Q: What is the target?

A: It is the cobalamin biosynthesis protein CbiX from Nitrosomonadales, possibly just one domain of it.

Q: The target sequence is: MASAIILFAHGARDPEWARPFHGILARLQQILPDTPVMVAYLECVQPTLADAVTQLAEEGTTSITLIPMFLARGGHLKEDLPKRLDLIRQQHPELNFNISPAIGEVDAILQNLADWVYQEHQRNKKPA

The starting binder, a nanobody, is: EVQLVESGGGLVQAGGSLRLSCVASGIIFRRSAMAWYRQPPGNERDWVATILGKKATYADSVKGRFTVSRDNAKNTLYLQMNSLEPEDTATYYCWDDNNGIWGQGTLVTVSS

This is the structural model for those sequences.
């Protein structure tokens, strides 16, 4: 019963693109210091999702919580992720995968974003 | 506190070799995807190589000449650079993808 978390993001050539996900990872490690957490990418940079799964499996992980870090549902999320997961399951048949909704589909996250946007708008309405 | 410290840079003649080291502190090194980047004078930072576990990948410009490796017991990332060319002159930085941090850099100068 060794569990791990993968934050699965789009990726970009500039590694600084992923800085927000590193921020989430750091916060998770504070509350889950014994749980492995990795960021893995769809495109452009490593590690890929498959590479991250292989690394965690080699370290004895048996259960992975996969969090798609996407605000919008695009073709990548609808088509590419299921295809990649099928291949990964074939390579790691003993792993259990728990795939969450993408963050853009989680009501609590949307509410927090709306609250922040509202506060930012109110800040801009104050006269000088 | 998480830190990355590079060393091993210096002046070398074309065709020579250098071995760079990057020592990590305050991180769980074995789980990190570790990378080398380089910044030539007056240019942007370019990707050189990445290693996760035993899998290494390289930019086309360095394939066959550079080898990235890691020693998890020493929390150290290495870059063995062979057949150096003047175009390899740059400040070399290590990057820890899981923690999102850069080292301070080590300067490599390749003279003709």
């Amino acid at each position: 019963m060794a569990s791990a978390i993968i934050l699965f993001a789009h990726g970009a050539r500039d590694p600084e693109w992923a800085r927000p996900f590193h921020g989430i990872l750091a916060r998770l490690q504070q509350i889950l210091p014994d749980t492995p957490v990795m960021v893995a990418y769809l495109e452009c940079v490593q590690p890929t999702l498959a590479d991250a799964v292989t690394q965690l499996a080699e370290e004895g992980t048996t259960s992975i919580t996969l969090i798609p870090m996407f605000l919008a549902r695009g073709g990548h999320l609808k088509e590419d992720l299921p295809k990649r997961l099928d291949l990964i399951r074939q390579q790691h048949p003993e792993l259990n995968f728990n795939i969450s909704p993408a963050i853009g589909e989680v009501d609590a996250i949307l509410q927090n974003l709306a609250d922040w946007v509202y506060q930012e708008h109110q800040r801009n309405k104050k006269p000088a | 506190e998480v830190q990355l410290v590079e060393s091993g840079g210096g002046l070398v003649q074309a065709g020579g070799s250098l071995r760079l080291s990057c020592v990590a502190s305050g991180i769980i090194f074995r789980r990190s995807a570790m990378a080398w980047y380089r910044q030539p004078p007056g240019n942007e930072r370019d990707w050189v190589a990445t290693i996760l576990g035993k899998k290494a990948t390289y930019a086309d410009s360095v394939k066959g000449r550079f080898t990235v490796s890691r020693d998890n017991a020493k929390n150290t990332l290495y870059l063995q650079m062979n057949s150096l060319e003047p175009e390899d002159t740059a400040t070399y930085y290590c990057w820890d993808d899981n923690n999102g941090i850069w080292g301070q850099g080590t300067l490599v100068t390749v003279s003709s």

Where is the site?

A: It spans the target's helical residues around P15–Q29 and D51–E59, strand residues V37, M38 and Y41, and loop residues including P36, Q46 and P47. Numbering runs sequentially along each chain, without an antibody scheme. All structures and binding effects here come from computation, not experiment.

Q: What does R31H/G53R do to the binder?

A: In CDR1, R31 rests against target P36 and forms a salt bridge with E59; in CDR2, G53's backbone hydrogen-bonds to target Q55. Predicted binding is reduced. No reliable binding arrangement emerges, so the loss could reflect histidine's shorter reach, crowding by arginine, or both.

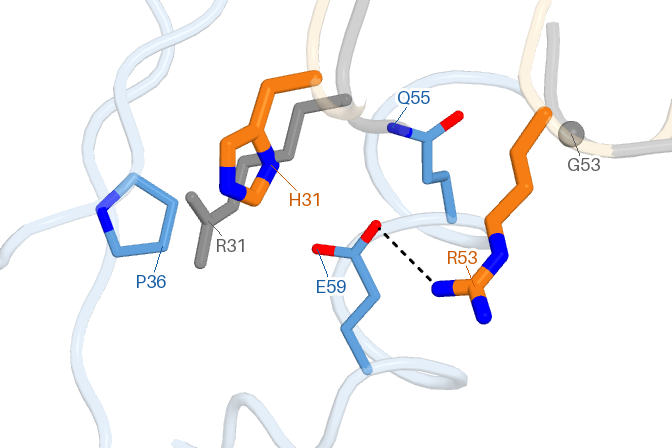
R31H/G53R near target P36, Q55 and E59, with old side chains gray, new ones orange and target residues blue. Throughout, dashed lines are the polar contacts of just the one model drawn; a bond that most other predictions lack is treated as absent in the text.

Q: What about D97S/N98H in CDR3?

A: D97 hydrogen-bonds to target Y41, packs against it and makes a backbone hydrogen bond to H22, while N98 only grazes target H22, L25 and V37. Predicted binding is essentially unchanged. Serine keeps only the H22 bond, but histidine adds its own backbone bond there and meets L25, perhaps compensating.

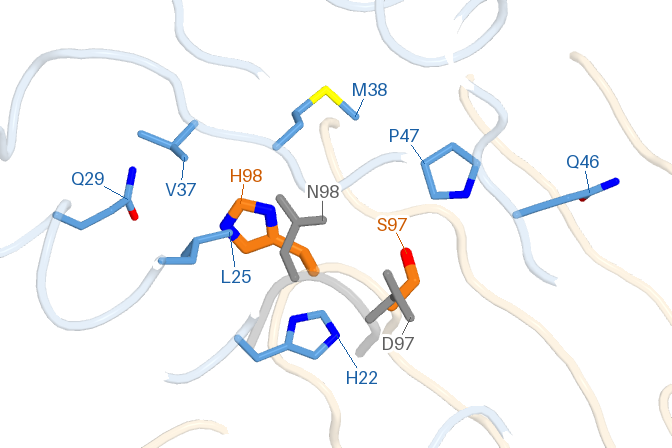
D97S/N98H near target H22, L25 and V37.

Q: And G53L/G100L?

A: Both glycines make backbone hydrogen bonds, G53 to target Q55 and CDR3's G100 to target R19. Predicted affinity is much lower. The complex cannot be modelled with confidence; leucine may crowd either spot or disfavor a backbone shape that glycine allows.

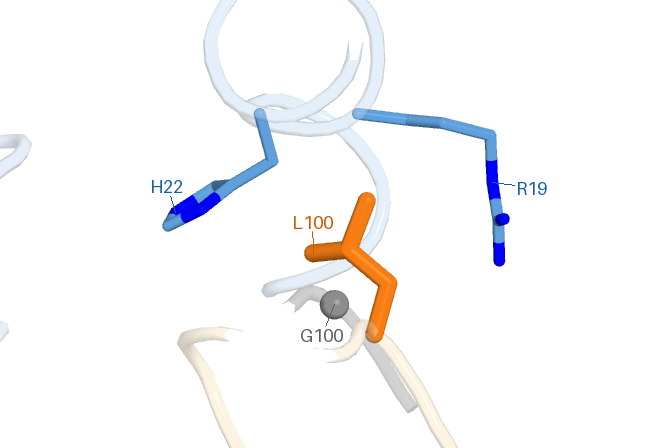
G100L beside target R19 and H22.

Q: How does D97S/N98S fare?

A: The parent sequence still has D97 against target H22 and Y41, and N98 lightly touching H22, L25 and V37. The pair is predicted to be damaging. The Y41 contacts go again, and S98 merely brushes H22 and L25. Since only position 98 differs from D97S/N98H, histidine appears to suit it better than little serine.

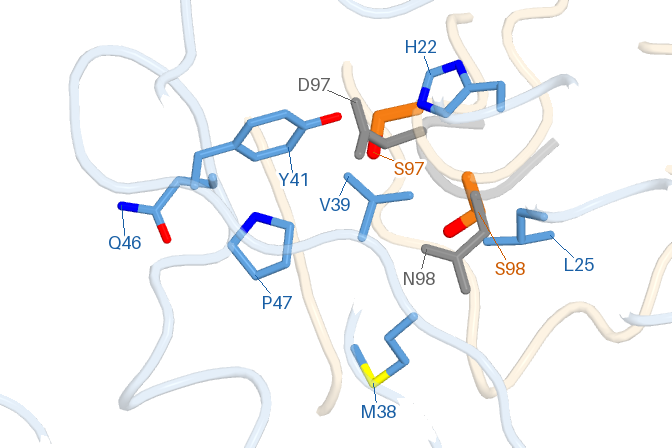
D97S/N98S near target H22, L25 and Y41.

Q: What happens with R31K/L52V?

A: R31 contacts target P36 and E59, and CDR2's L52 nestles among target M38, P47, D51 and Q55. Predicted affinity is lower. The binder's placement becomes uncertain, so although lysine keeps the charge and valine stays hydrophobic, the contacts cannot show what is missing.

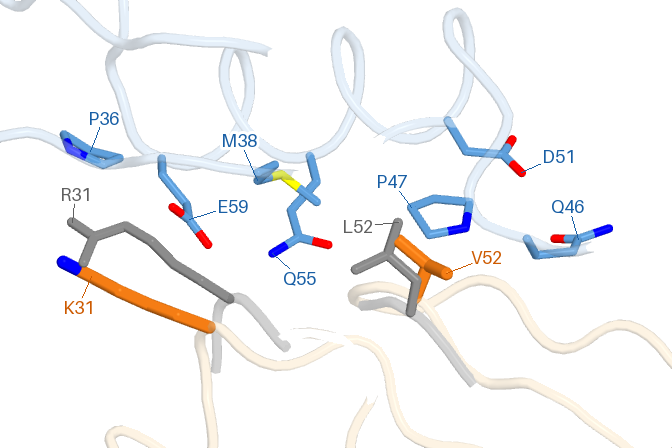
R31K/L52V near target P36, M38, P47 and E59.

Q: And I28Y/L52V?

A: CDR1's I28 has no consistent partner, while L52 fills that same patch. This combination is predicted to be tolerated. Valine retains target P47 and D51 but loses M38 and Q55, and Y28 hydrogen-bonds to the backbone of target P33. That bond may offset the thinner packing, or valine may simply cost little.

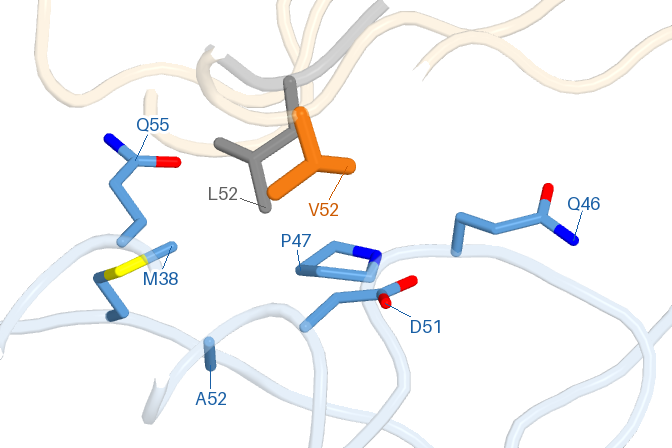
L52V near target M38, P47, D51 and Q55.

Q: What does A33T/K55Y do?

A: CDR1's A33 lies against target P47, and CDR2's K55 packs against target D51 in a salt bridge. Predicted binding is reduced, and no dependable pose is found. Tyrosine cannot supply the positive charge, and branched threonine may fit poorly by the proline.

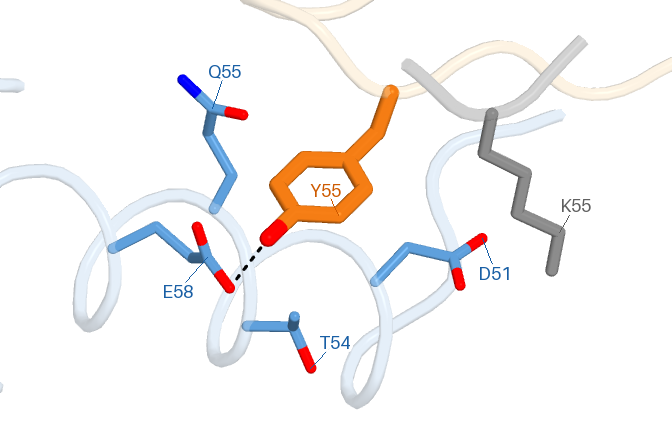
K55Y near target D51, T54, Q55 and E58.

Q: What about R31Q/A33M?

A: R31 meets target P36 and E59, and A33 meets target P47. Predicted affinity is far lower. Without a trustworthy pose, the cause stays open: glutamine gives up the salt bridge, while methionine needs much more room than alanine.

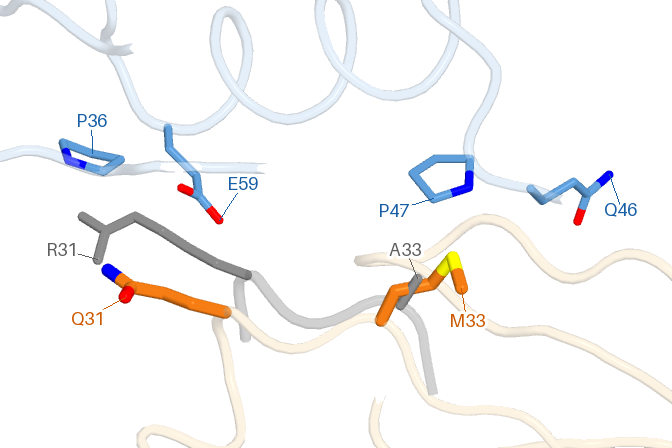
R31Q/A33M near target P36, P47 and E59.

Q: And N98Y/N99R?

A: N98 skims target H22, L25 and V37, and its CDR3 neighbor N99 has no stable contact. Predicted binding is improved, and this design becomes the parent sequence. Y98 packs against target L25 and hydrogen-bonds to Q29, plausibly because it offers both a nonpolar ring and a polar tip. R99 finds no steady partner, though it could contribute indirectly.

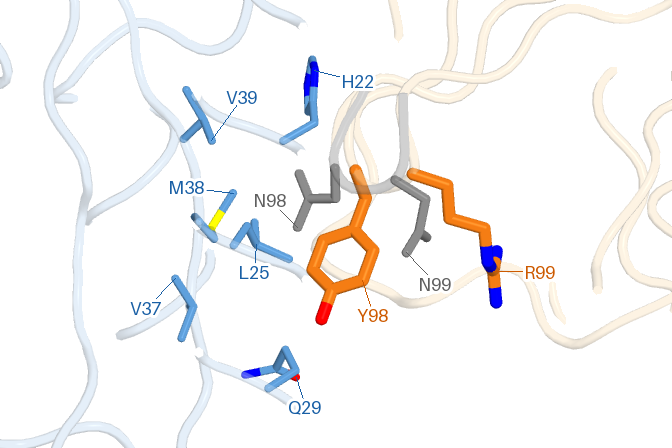
N98Y/N99R near target H22, L25 and Q29.

Q: How does R30K/Y98D fare?

A: CDR1's R30 makes a backbone hydrogen bond to target Q55, and Y98 engages target L25 and Q29. The pair is predicted to be strongly damaging. K30 only brushes Q55 and E59, and D98 hardly reaches H22, L25 and V37. A short, charged side chain probably suits this partly hydrophobic patch poorly, but both positions lose contacts.

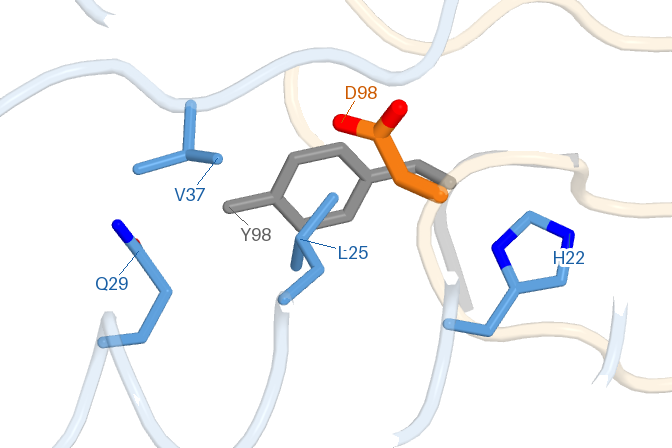
Y98D near target H22, L25, Q29 and V37.

Q: What happens with M34L/G100Q?

A: CDR1's M34 has no regular target contact, and G100 has its backbone bond to target R19. Predicted affinity is higher, so both mutations join the parent sequence. Q100 keeps that bond, packs along R19 and H22, and hydrogen-bonds to H22. Binder R30 gains a salt bridge to target E59, while Y98 loses its Q29 bond. Glutamine's length and polar amide offer a likely explanation, although L34, still without a partner, may help internally.

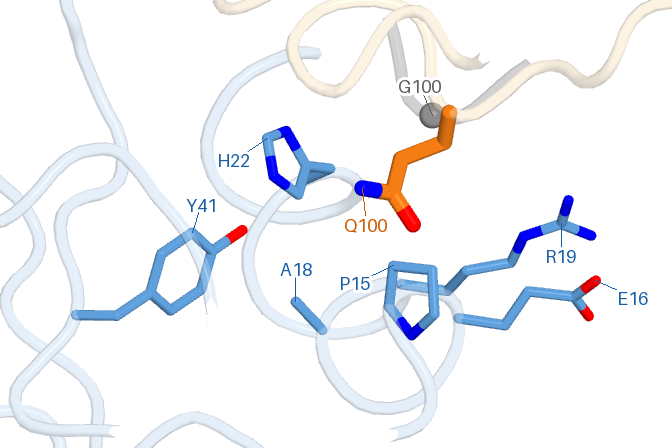
G100Q beside target R19 and H22.

Q: And F29S/R31Y?

A: CDR1's F29 makes no lasting contact; R31 now packs against target P36, M38 and E59, keeping its salt bridge. The pair is predicted to be advantageous and enters the parent sequence. Y31 covers those three residues plus target L56, while S29 has no steady partner. Binder R30 and Y98 regain their bonds to target Q55 and Q29. Aromatic packing may outweigh the lost salt bridge, especially with R30 already paired to E59, but neither mutation is tested alone.

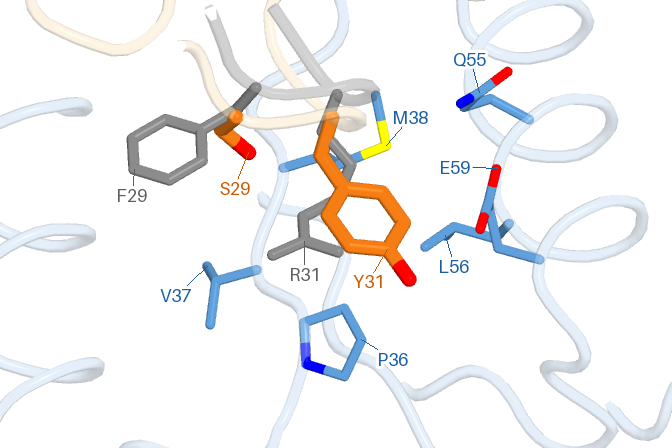
F29S/R31Y near target P36, M38, L56 and E59.

Q: What does L52K/T57V do?

A: L52 sits among target M38, P47, D51 and Q55, and CDR2's T57 grazes target Q46. Predicted binding is sharply reduced. K52 keeps P47 and hydrogen-bonds to Q55 but loses the other packing, while V57 settles against Q46. Binder Y31, A33 and Y98 also lose their respective contacts with target L56, P47 and Q29. A charge in this partly nonpolar patch may unsettle the wider interface.

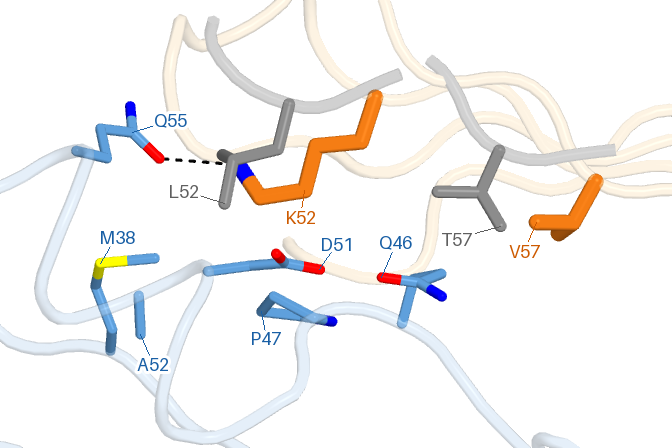
L52K/T57V near target M38, Q46, P47, D51 and Q55.

Q: What about D97S/Y98G?

A: D97 hydrogen-bonds to target H22 and Y41 and packs against Y41; Y98 reaches target L25 and Q29. Predicted affinity is lower. Serine keeps just the backbone bond to H22, and glycine scarcely touches that residue. As with D97S/N98S, there is no ring at 98 to cover L25, which probably matters.

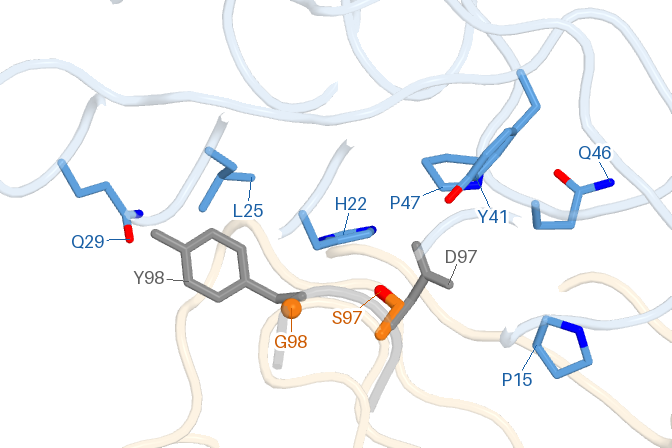
D97S/Y98G near target H22, L25, Q29 and Y41.

Q: How does G53L/Q100D fare?

A: G53 now only skims target Q55, whereas Q100 packs against and hydrogen-bonds to target R19 and H22. Predicted binding is greatly reduced, with no reliable pose. Aspartate is shorter and lacks glutamine's hydrogen-bond donor, but G53L also appears in an earlier large loss and could be responsible.

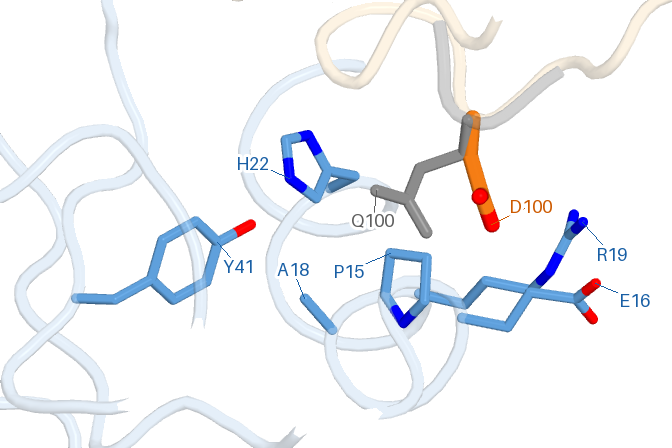
Q100D, with the variant laid onto the parent sequence's pose, near target R19 and H22.

Q: And A33H/Q100E?

A: A33 rests on target P47, and Q100 holds target R19 and H22. The pair is predicted to be severely damaging, and the binder's position is unresolved. Histidine may be too bulky. Glutamate might seem a match for R19, but cannot donate the hydrogen bonds an amide can.

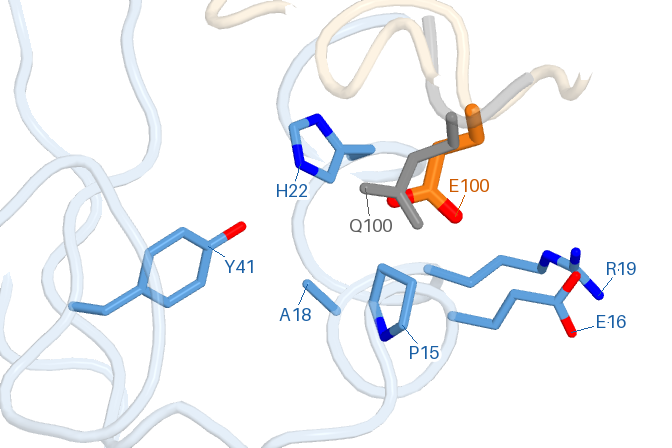
Q100E near target E16, R19 and H22.

Q: Which design is best overall?

A: The one carrying F29S/R31Y/M34L/N98Y/N99R/G100Q. Its predicted affinity is much higher than the starting binder's, and its interface is modelled with confidence.

Its sequence is: EVQLVESGGGLVQAGGSLRLSCVASGIISRYSALAWYRQPPGNERDWVATILGKKATYADSVKGRFTVSRDNAKNTLYLQMNSLEPEDTATYYCWDDYRQIWGQGTLVTVSS

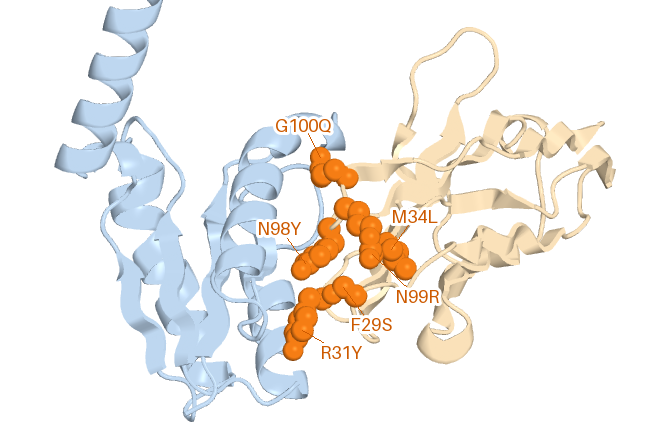
The final complex, with the target pale blue, the binder pale orange and side chains that differ from the start as orange spheres.

Q: What does this target want from a binder?

A: The predictions favor aromatic side chains on two partly hydrophobic patches: binder Y31 against target P36, M38 and L56, and binder Y98 against target L25 and Q29. They favor a long, neutral amide at binder 100 for target R19 and H22, and a hydrophobic residue at binder 52 by target P47. Binder D97 engages target H22 and Y41, while R30 and K55 supply positive charges for target E59 and D51. Binder Y37, W95 and W102 pack against target P15, and T50 against Q46, though none of these four is varied.

The predictions disfavor enlarging binder A33 or G53, lysine at 52, small residues at 98, and acidic residues or leucine at 100. Because every design changes two positions, these preferences remain largely inferences from pairs.